The target is a LamG-like jellyroll fold domain-containing protein from Streptomyces.

Target sequence: MDTAGSYTVSARVRLTDDAPAGPMTAISQGGEHGDAYKVRFDPETSSWDLVLAHADEPGAPETVLSRIEQPDGGFGVGHRVTVVHDASANEVSFYLDGVKYAEGGTAAFDAPWKSTGGLQLGRARTAEGWGEQLKGVVDSVYAYEGVLSETEIRQLP

Starting minibinder: MKDVVLVLDFDDKELVVEVDDEDEFVISPDGLTDKGLAGFLRAVFKEDHVTIYVDDEKVFEFEY

Structure prediction before any mutation:
């Protein structure tokens, strides 16, 4: 999937560690130094974050969209995370269980780049190699070239 | 703890498991297409092993 163009990526993720030591990445796609997108759970803020580096470079600026979770952090039943990049609109959107925040659920994003890597489950690329290892389950993965509507996103199984 | 990633290669219709940059395993499930994966893939990441299911059938397991 070309991360410089429009795309929609969705997955279900369930955490199996209720006291993680650091962030855990469910899905990502990137290059040698960072991720064109990643979705991670951050235990410090108790949030699911969509993070997009603006370039495949150490220290590149990032766009972050966060969804604050209940204290269980998605432990137990899990959540569907969905990322939409609309290249024609220069926007990214982050959905949790088919819903995005009215404020902060969409952000302007005009620095997309084509990843050299494929869709990855369970890790993110960091400056120090693979990091943010998931302790959990990822399933029901969908990757589309293009923008799914909110109705289509809510209908993902 | 080991570093584990599952990579979905839609162009080659492969799943690639990498462990600590030392081991690489390639899996070619029938359900993977160049347009994406249907929702029948499940990847379970544990501290000491990874398990991958396709259509509820275990297709890969590795202890580390």
């Amino acid at each position: 999937m070309d991360t410089a163009g429009s795309y929609t990526v969705s997955a279900r993720v369930r955490l199996t560690d209720d006291a993680p030591a650091g962030p855990m990445t469910a899905i990502s796609q990137g290059g040698e130094h960072g991720d064109a997108y990643k979705v991670r759970f951050d235990p410090e803020t108790s949030s699911w974050d969509l993070v997009l580096a603006h370039a495949d470079e150490p220290g590149a600026p990032e766009t972050v969209l966060s969804r604050i979770e209940q204290p269980d952090g998605g432990f137990g039943v899990g959540h569907r995370v969905t990322v939409v990049h609309d290249a024609s609109a220069n926007e990214v959107s982050f959905y949790l269980d088919g819903v995005k925040y009215a404020e902060g659920g969409t952000a302007a994003f005009d620095a997309p780049w084509k990843s050299t890597g494929g869709l990855q489950l369970g890790r993110a690329r960091t400056a120090e190699g693979w990091g943010e290892q998931l302790k959990g389950v990822v399933d029901s993965v969908y990757a589309y070239e293009g923008v799914l509507s909110e109705t289509e996103i809510r209908q993902l199984p | 703890m080991k570093d584990v990633v599952l990579v979905l290669d839609f162009d080659d219709k492969e799943l690639v498991v990498e462990v600590d940059d030392e081991d690489e395993f390639v899996i070619s499930p029938d359900g993977l297409t160049d347009k994406g994966l249907a929702g029948f893939l499940r990847a379970v990441f544990k501290e000491d092993h990874v398990t991958i299911y396709v259509d509820d059938e275990k297709v890969f397991e590795f202890e580390y």

All structures, and every verdict on whether binding rose, fell or held, were computed rather than measured.

The first variant swapped binder Leu6 to Val and Ser28 to Ala. Leu6 lay against target Leu121, their backbones hydrogen-bonded, while Ser28 had no lasting contact. Following these swaps, the predicted complex was far more stable, and this became the current lead. Val6 kept both interactions, and binder Leu8 shifted from target Leu121 to Val141. Valine's preference for strands may have helped, though the swaps were not tested separately.

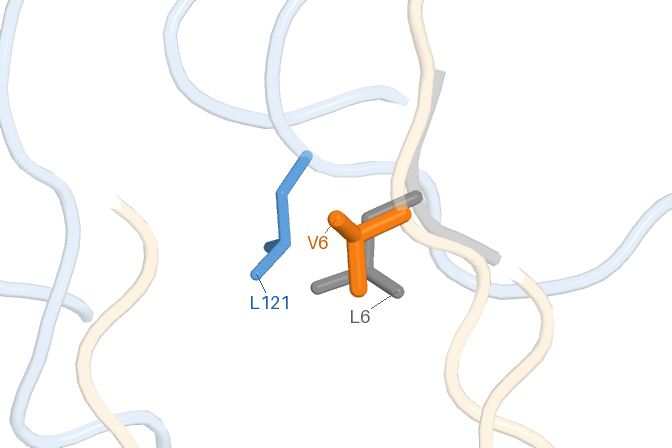
Leu6 to Val beside target Leu121, with the old side chain gray, the new one orange and the target blue. Only one of the repeated predictions is pictured each time, with dashes for its possible hydrogen bonds; the description keeps to bonds found in a majority of the models.

Next came binder Val7 to Gln and Leu41 to Tyr. Val7 touched target Gly118, and Leu41 paired backbones with target Ser140. This variant was expected to bind far less tightly than the current lead and was dropped. Gln7 hydrogen-bonded to target Gln120, but Tyr41 lost the backbone pairing, which perhaps outweighed the new bond.

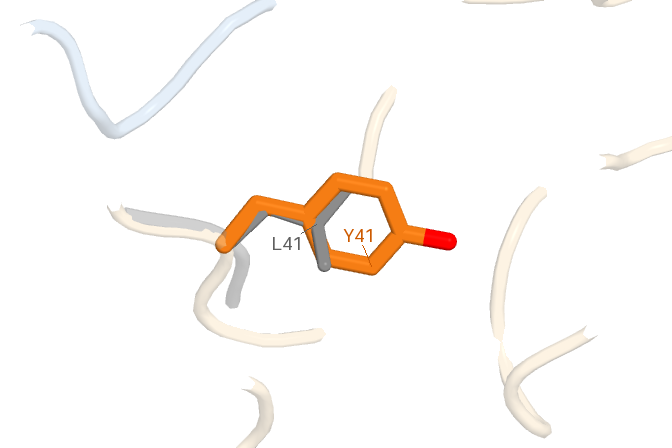
Leu41 to Tyr, with no target residue near enough to draw.

Binder Val4 to Ala came with Val5 to Gly. Val4 made a backbone hydrogen bond to target Gln133, and Val5 rested on target Gln120 and Arg123. Prediction placed the pair above the current lead, so both were kept. Ala4 retained its bond and Gly5 only grazed the target. Binder Asp3 traded its salt bridge with target Arg123 for a backbone hydrogen bond, and binder Val7 reached target Gln120. Smaller side chains may have let the strand settle differently.

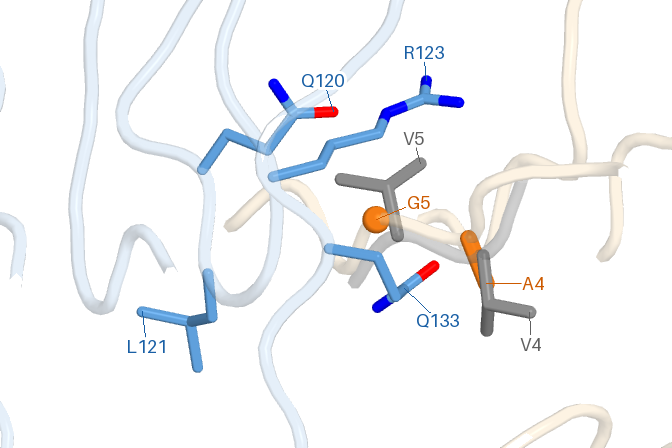
Val4 to Ala and Val5 to Gly, with target Gln120, Leu121, Arg123 and Gln133.

Then came binder Asp21 to Tyr and Phe45 to Thr. Asp21 hydrogen-bonded to target Trp130, while Phe45 covered target Leu121, Gly122 and Leu134 and paired backbones with Gly136. Versus the current lead, this was predicted to be a much weaker binder, and it was set aside. It could not be placed reliably on the target. Plausibly, threonine was too small and polar to replace the ring on that hydrophobic patch.

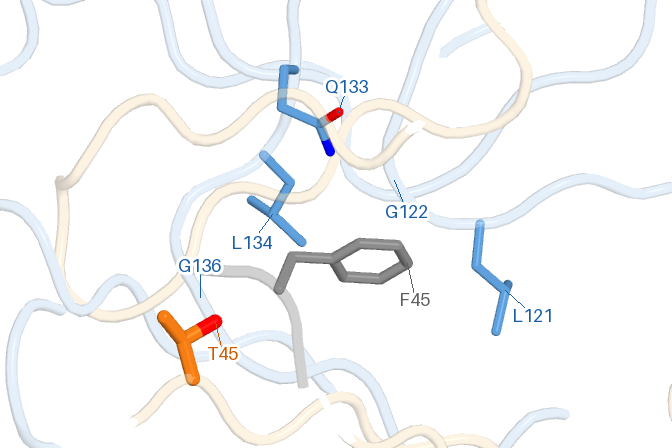
Phe45 to Thr overlaid on the earlier design's pose, with target Leu121, Gly122, Leu134 and Gly136.

Another variant combined binder Glu18 to Arg, Leu37 to Phe and Val59 to Gln. Glu18 formed a salt bridge with target Arg123, loop residue Leu37 touched target Tyr142, and Val59 had no regular partner. With these swaps the modelled complex was more stable, giving a new current lead. Phe37 lay on target Val141 and paired backbones with Ala143, while binder Asp20 gained backbone hydrogen bonds to target Arg123 and Trp130. These gains apparently outweighed putting Arg18 near the like charge of target Arg123.

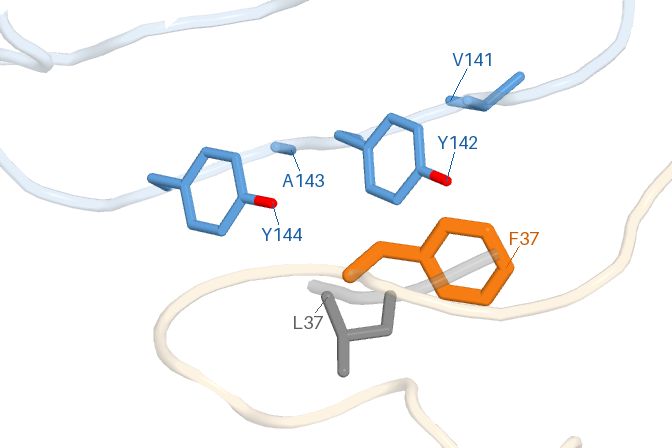
Leu37 to Phe, with target Val141, Tyr142, Ala143 and Tyr144.

Binder Met1 to Trp, Val7 to Ala and Asp21 to Ala followed. Met1 had no lasting contact, Val7 lay on target Gly118 and Gln120, and Asp21 bonded to target Trp130. By prediction, this variant bound far less tightly than the current lead, which stayed. Trp1 and Ala7 merely brushed the target, and Ala21 lost the hydrogen bond. Trimming two contacting side chains was the likely cost.

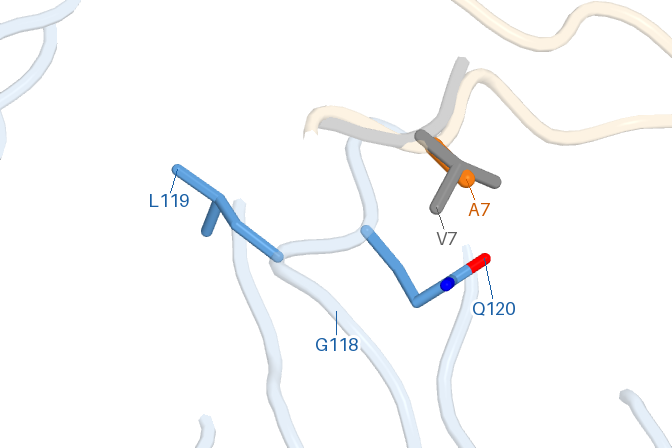
Val7 to Ala, with target Gly118, Leu119 and Gln120.

The next swaps were binder Val7 to Asn, Arg42 to Ile and Val44 to Leu. Val7 still touched target Gly118 and Gln120. Arg42 and Val44 both leaned on target Val137, with Arg42 also salt-bridged to target Asp139. Modelling put the variant far below the current lead, and it was discarded. No dependable binding arrangement emerged, so the cause was unclear, though removing a charge pair and two strand-favoring valines could have contributed.

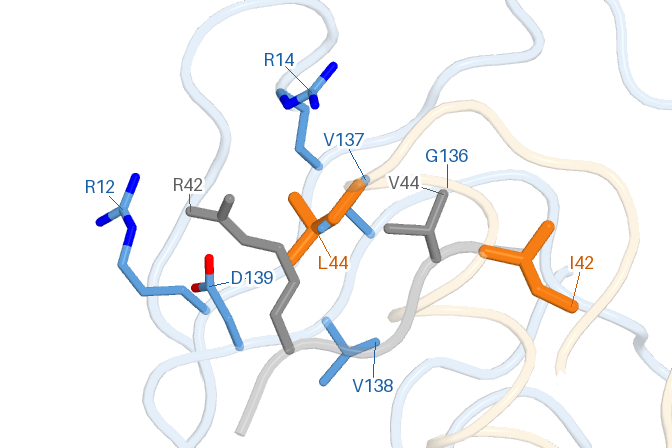
Arg42 to Ile and Val44 to Leu overlaid on the earlier design's pose, with target Val137, Val138 and Asp139.

Binder Leu8 to Trp was paired with Asp20 to Phe. Leu8 met target Leu119 through both backbone and side chain, and Asp20 had backbone bonds to target Arg123 and Trp130. Against the current lead, this was computed to be much the weaker binder, and neither swap was kept. Trp8 held its contacts and added target Val141, but Phe20 disengaged and binder Phe10 lost target Leu119. The bulky rings may have displaced nearby loops.

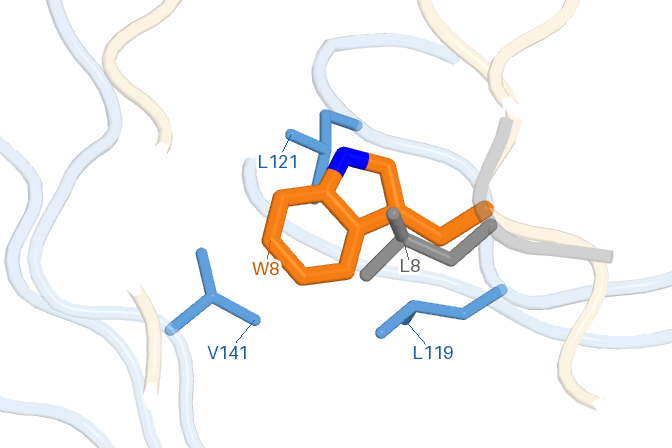
Leu8 to Trp, with target Leu119, Leu121 and Val141.

Then came binder Val7 to Ile, Leu41 to Ile and Arg42 to Lys. Val7 touched target Gly118 and Gln120, Leu41 now touched target Leu121, and Arg42 met target Val137 and Asp139. After these swaps the predicted complex was far less stable, so the current lead stood. Ile7 kept its contacts, but Ile41 only skimmed the surface, Lys42 lacked the salt bridge to target Asp139, and binder Asp20 lost its bonds. Shape and reach seemed to matter even with charge and hydrophobicity preserved.

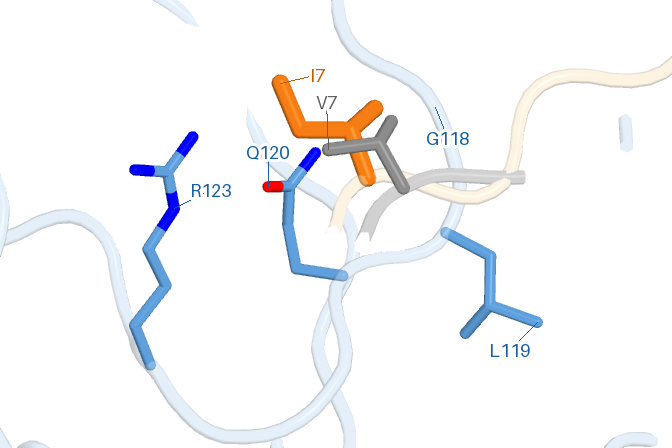
Val7 to Ile, with target Gly118, Leu119, Gln120 and Arg123.

Binder Lys2 to Ser, Gly5 to Phe and Glu47 to Arg went in together. Lys2 and Gly5 hardly met the target, whereas Glu47 formed a salt bridge with target Lys135. The calculation placed this variant below the current lead, and it was dropped. Ser2 had no lasting contact, Phe5 lay on target Arg123, and Arg47 switched to target Asp17. Binder Asp3 and Ala4 lost their backbone bonds, suggesting that the new ring pushed the strand's start out of position.

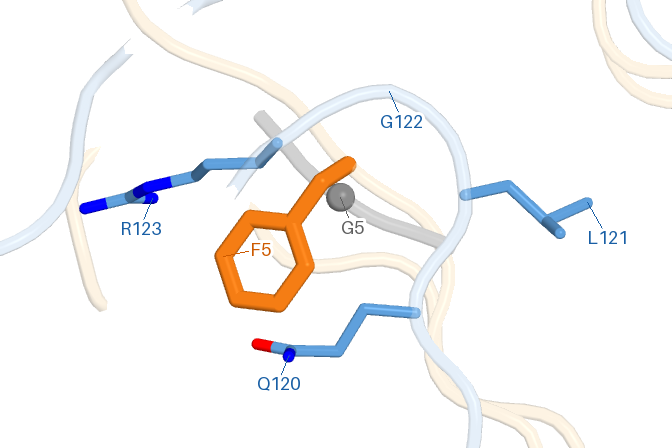
Gly5 to Phe, with target Gln120, Leu121, Gly122 and Arg123.

Next were binder Gly36 to Glu and Val44 to Ile. Gly36 sat in a loop grazing target Ala143, and Val44 rested on target Val137. Versus the current lead, the variant was predicted to be far weaker and was not retained. Its position on the target was too uncertain for contacts to explain why. The loop may have needed glycine's flexibility, or position 44 may have lacked room.

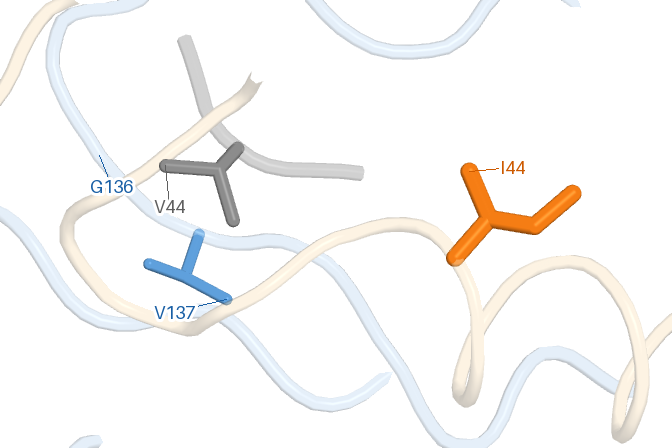
Val44 to Ile overlaid on the earlier design's pose, with target Gly136 and Val137.

Another variant carried binder Ala4 to Thr, Asp20 to Thr and Phe45 to Tyr. Ala4 bonded to target Gln133, Asp20 to target Arg123 and Trp130, and Phe45 covered the patch around target Leu121. Following the swaps, the computed complex was much less stable, leaving the current lead unchanged. Tyr45 kept its contacts and added a hydrogen bond to the backbone of target Leu121. However, Thr4 moved its bond to target Arg123, Thr20 let go, and binder Asp21 lost target Trp130. Loosening that loop may have been the main cost.

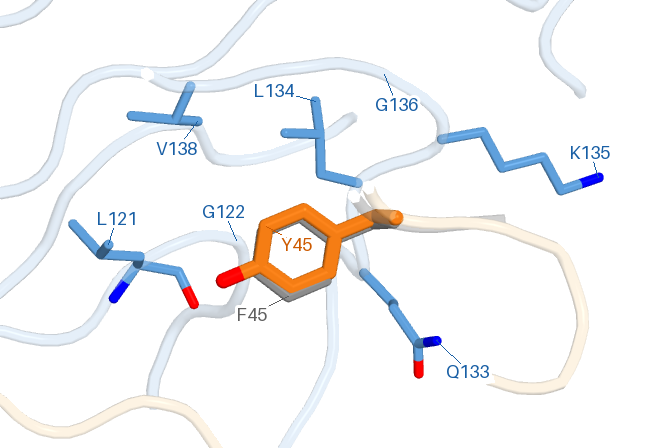
Phe45 to Tyr, with target Leu121, Gly122, Leu134 and Gly136.

Binder Asp3 to Ile came with Phe40 to Asn. Asp3 touched target Trp130 and had a backbone bond to Arg123, while Phe40 had no regular partner. Prediction ranked this variant above the current lead, which it replaced. Ile3 kept the bond and nestled against target Arg123, Trp130, Gly131 and Gln133. Binder Tyr64 gained a hydrogen bond to target Gln133, although binder Arg42 lost its salt bridge. Broader nonpolar contact at position 3 plausibly helped, but Asn40 may also have contributed.

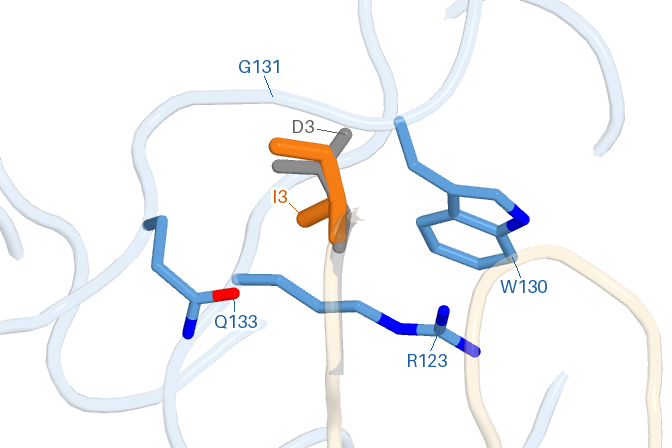
Asp3 to Ile, with target Arg123, Trp130, Gly131 and Gln133.

Binder Lys46 to Leu and Tyr64 to Ala followed. Lys46 had no lasting contact, and Tyr64 held that bond to target Gln133. The variant was expected to bind much less tightly than the current lead and was set aside. Neither new residue engaged the target. The lost bond may have mattered, but the contacts alone hardly explained so large a drop.

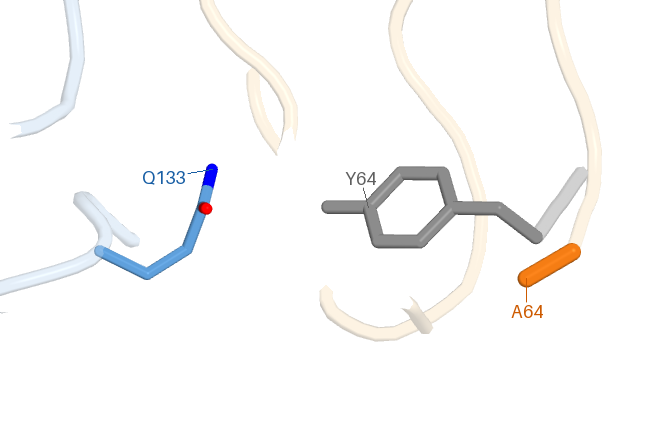
Tyr64 to Ala, with target Gln133.

Then came binder Ala38 to Val and Ala43 to Ser. Ala38 touched target Tyr142, and Ala43 paired backbones with target Val138. Compared with the current lead, this was modelled as a far weaker binder and was discarded. Ser43 kept its pairing, but Val38 lost contact and binder Lys35 lost its backbone pairing with target Glu145. The branched valine may have distorted their shared loop.

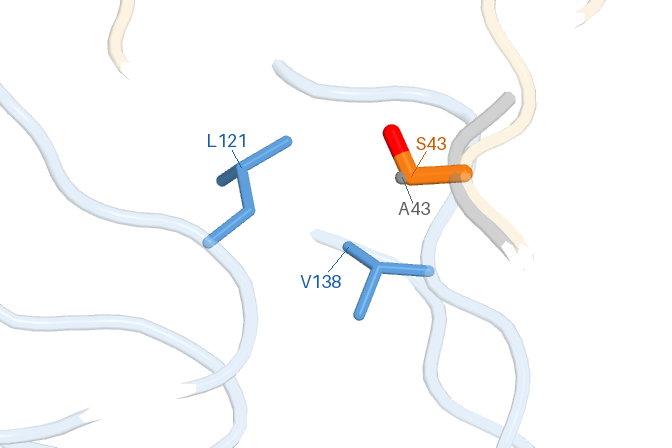
Ala43 to Ser, with target Leu121 and Val138.

Binder Ala4 to Met, Phe10 to Met and Lys35 to Glu were tried together. Ala4 bonded to target Gln133, Phe10 touched target Met1, Leu119 and Ala143, and Lys35 held target Glu145 by backbone pairing and a salt bridge. With these swaps the predicted complex was far less stable, and the current lead remained. Met4 kept its bond, but Met10 lost target Leu119 and Glu35 came away. Repulsion between the two glutamates was a likely contributor.

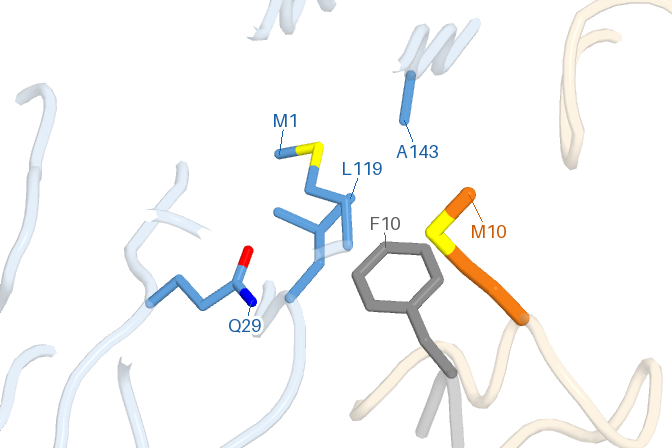
Phe10 to Met, with target Met1, Gln29, Leu119 and Ala143.

The best design overall thus carried Asp3 to Ile, Val4 to Ala, Val5 to Gly, Leu6 to Val, Glu18 to Arg, Ser28 to Ala, Leu37 to Phe, Phe40 to Asn and Val59 to Gln. It was predicted to bind far better than the start, with a confidently modelled interface.

Final sequence: MKIAGVVLDFDDKELVVRVDDEDEFVIAPDGLTDKGFAGNLRAVFKEDHVTIYVDDEKQFEFEY

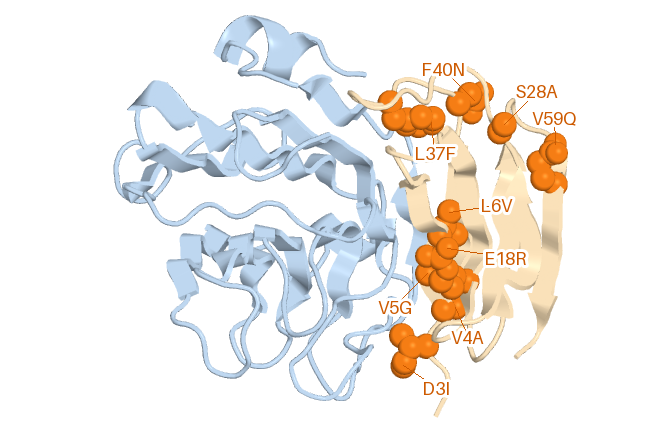
The final complex, with the target pale blue, the binder pale orange and side chains that differ from the start as orange spheres.

So what did this target want? Swaps always came in groups, so each preference is an inference. The predictions favored two binder strands paired backbone to backbone with the target, through Val6 and Leu8 at target Leu121 and Leu119, and through Ala43 and Phe45 at target Val138 and Gly136. The first stretch did best with hydrophobic Ile3, small residues at 4 and 5, valines at 6 and 7, and aromatic Phe10. The second did best with Leu41, long Arg42, compact Val44 and the Phe45 ring on the hydrophobic patch.

In the binder's loops, the predictions favored Asp20 and Asp21 near target Trp130, Phe37 and small Ala38 along target Val141 to Ala143, and Tyr64 at target Gln133. They also favored opposite charges, with Lys35 facing target Glu145 and Glu47 facing target Lys135. They argued against reversing those charges, enlarging binder positions 4, 5, 36, 38 or 44, and gaining one new contact at the price of existing backbone hydrogen bonds.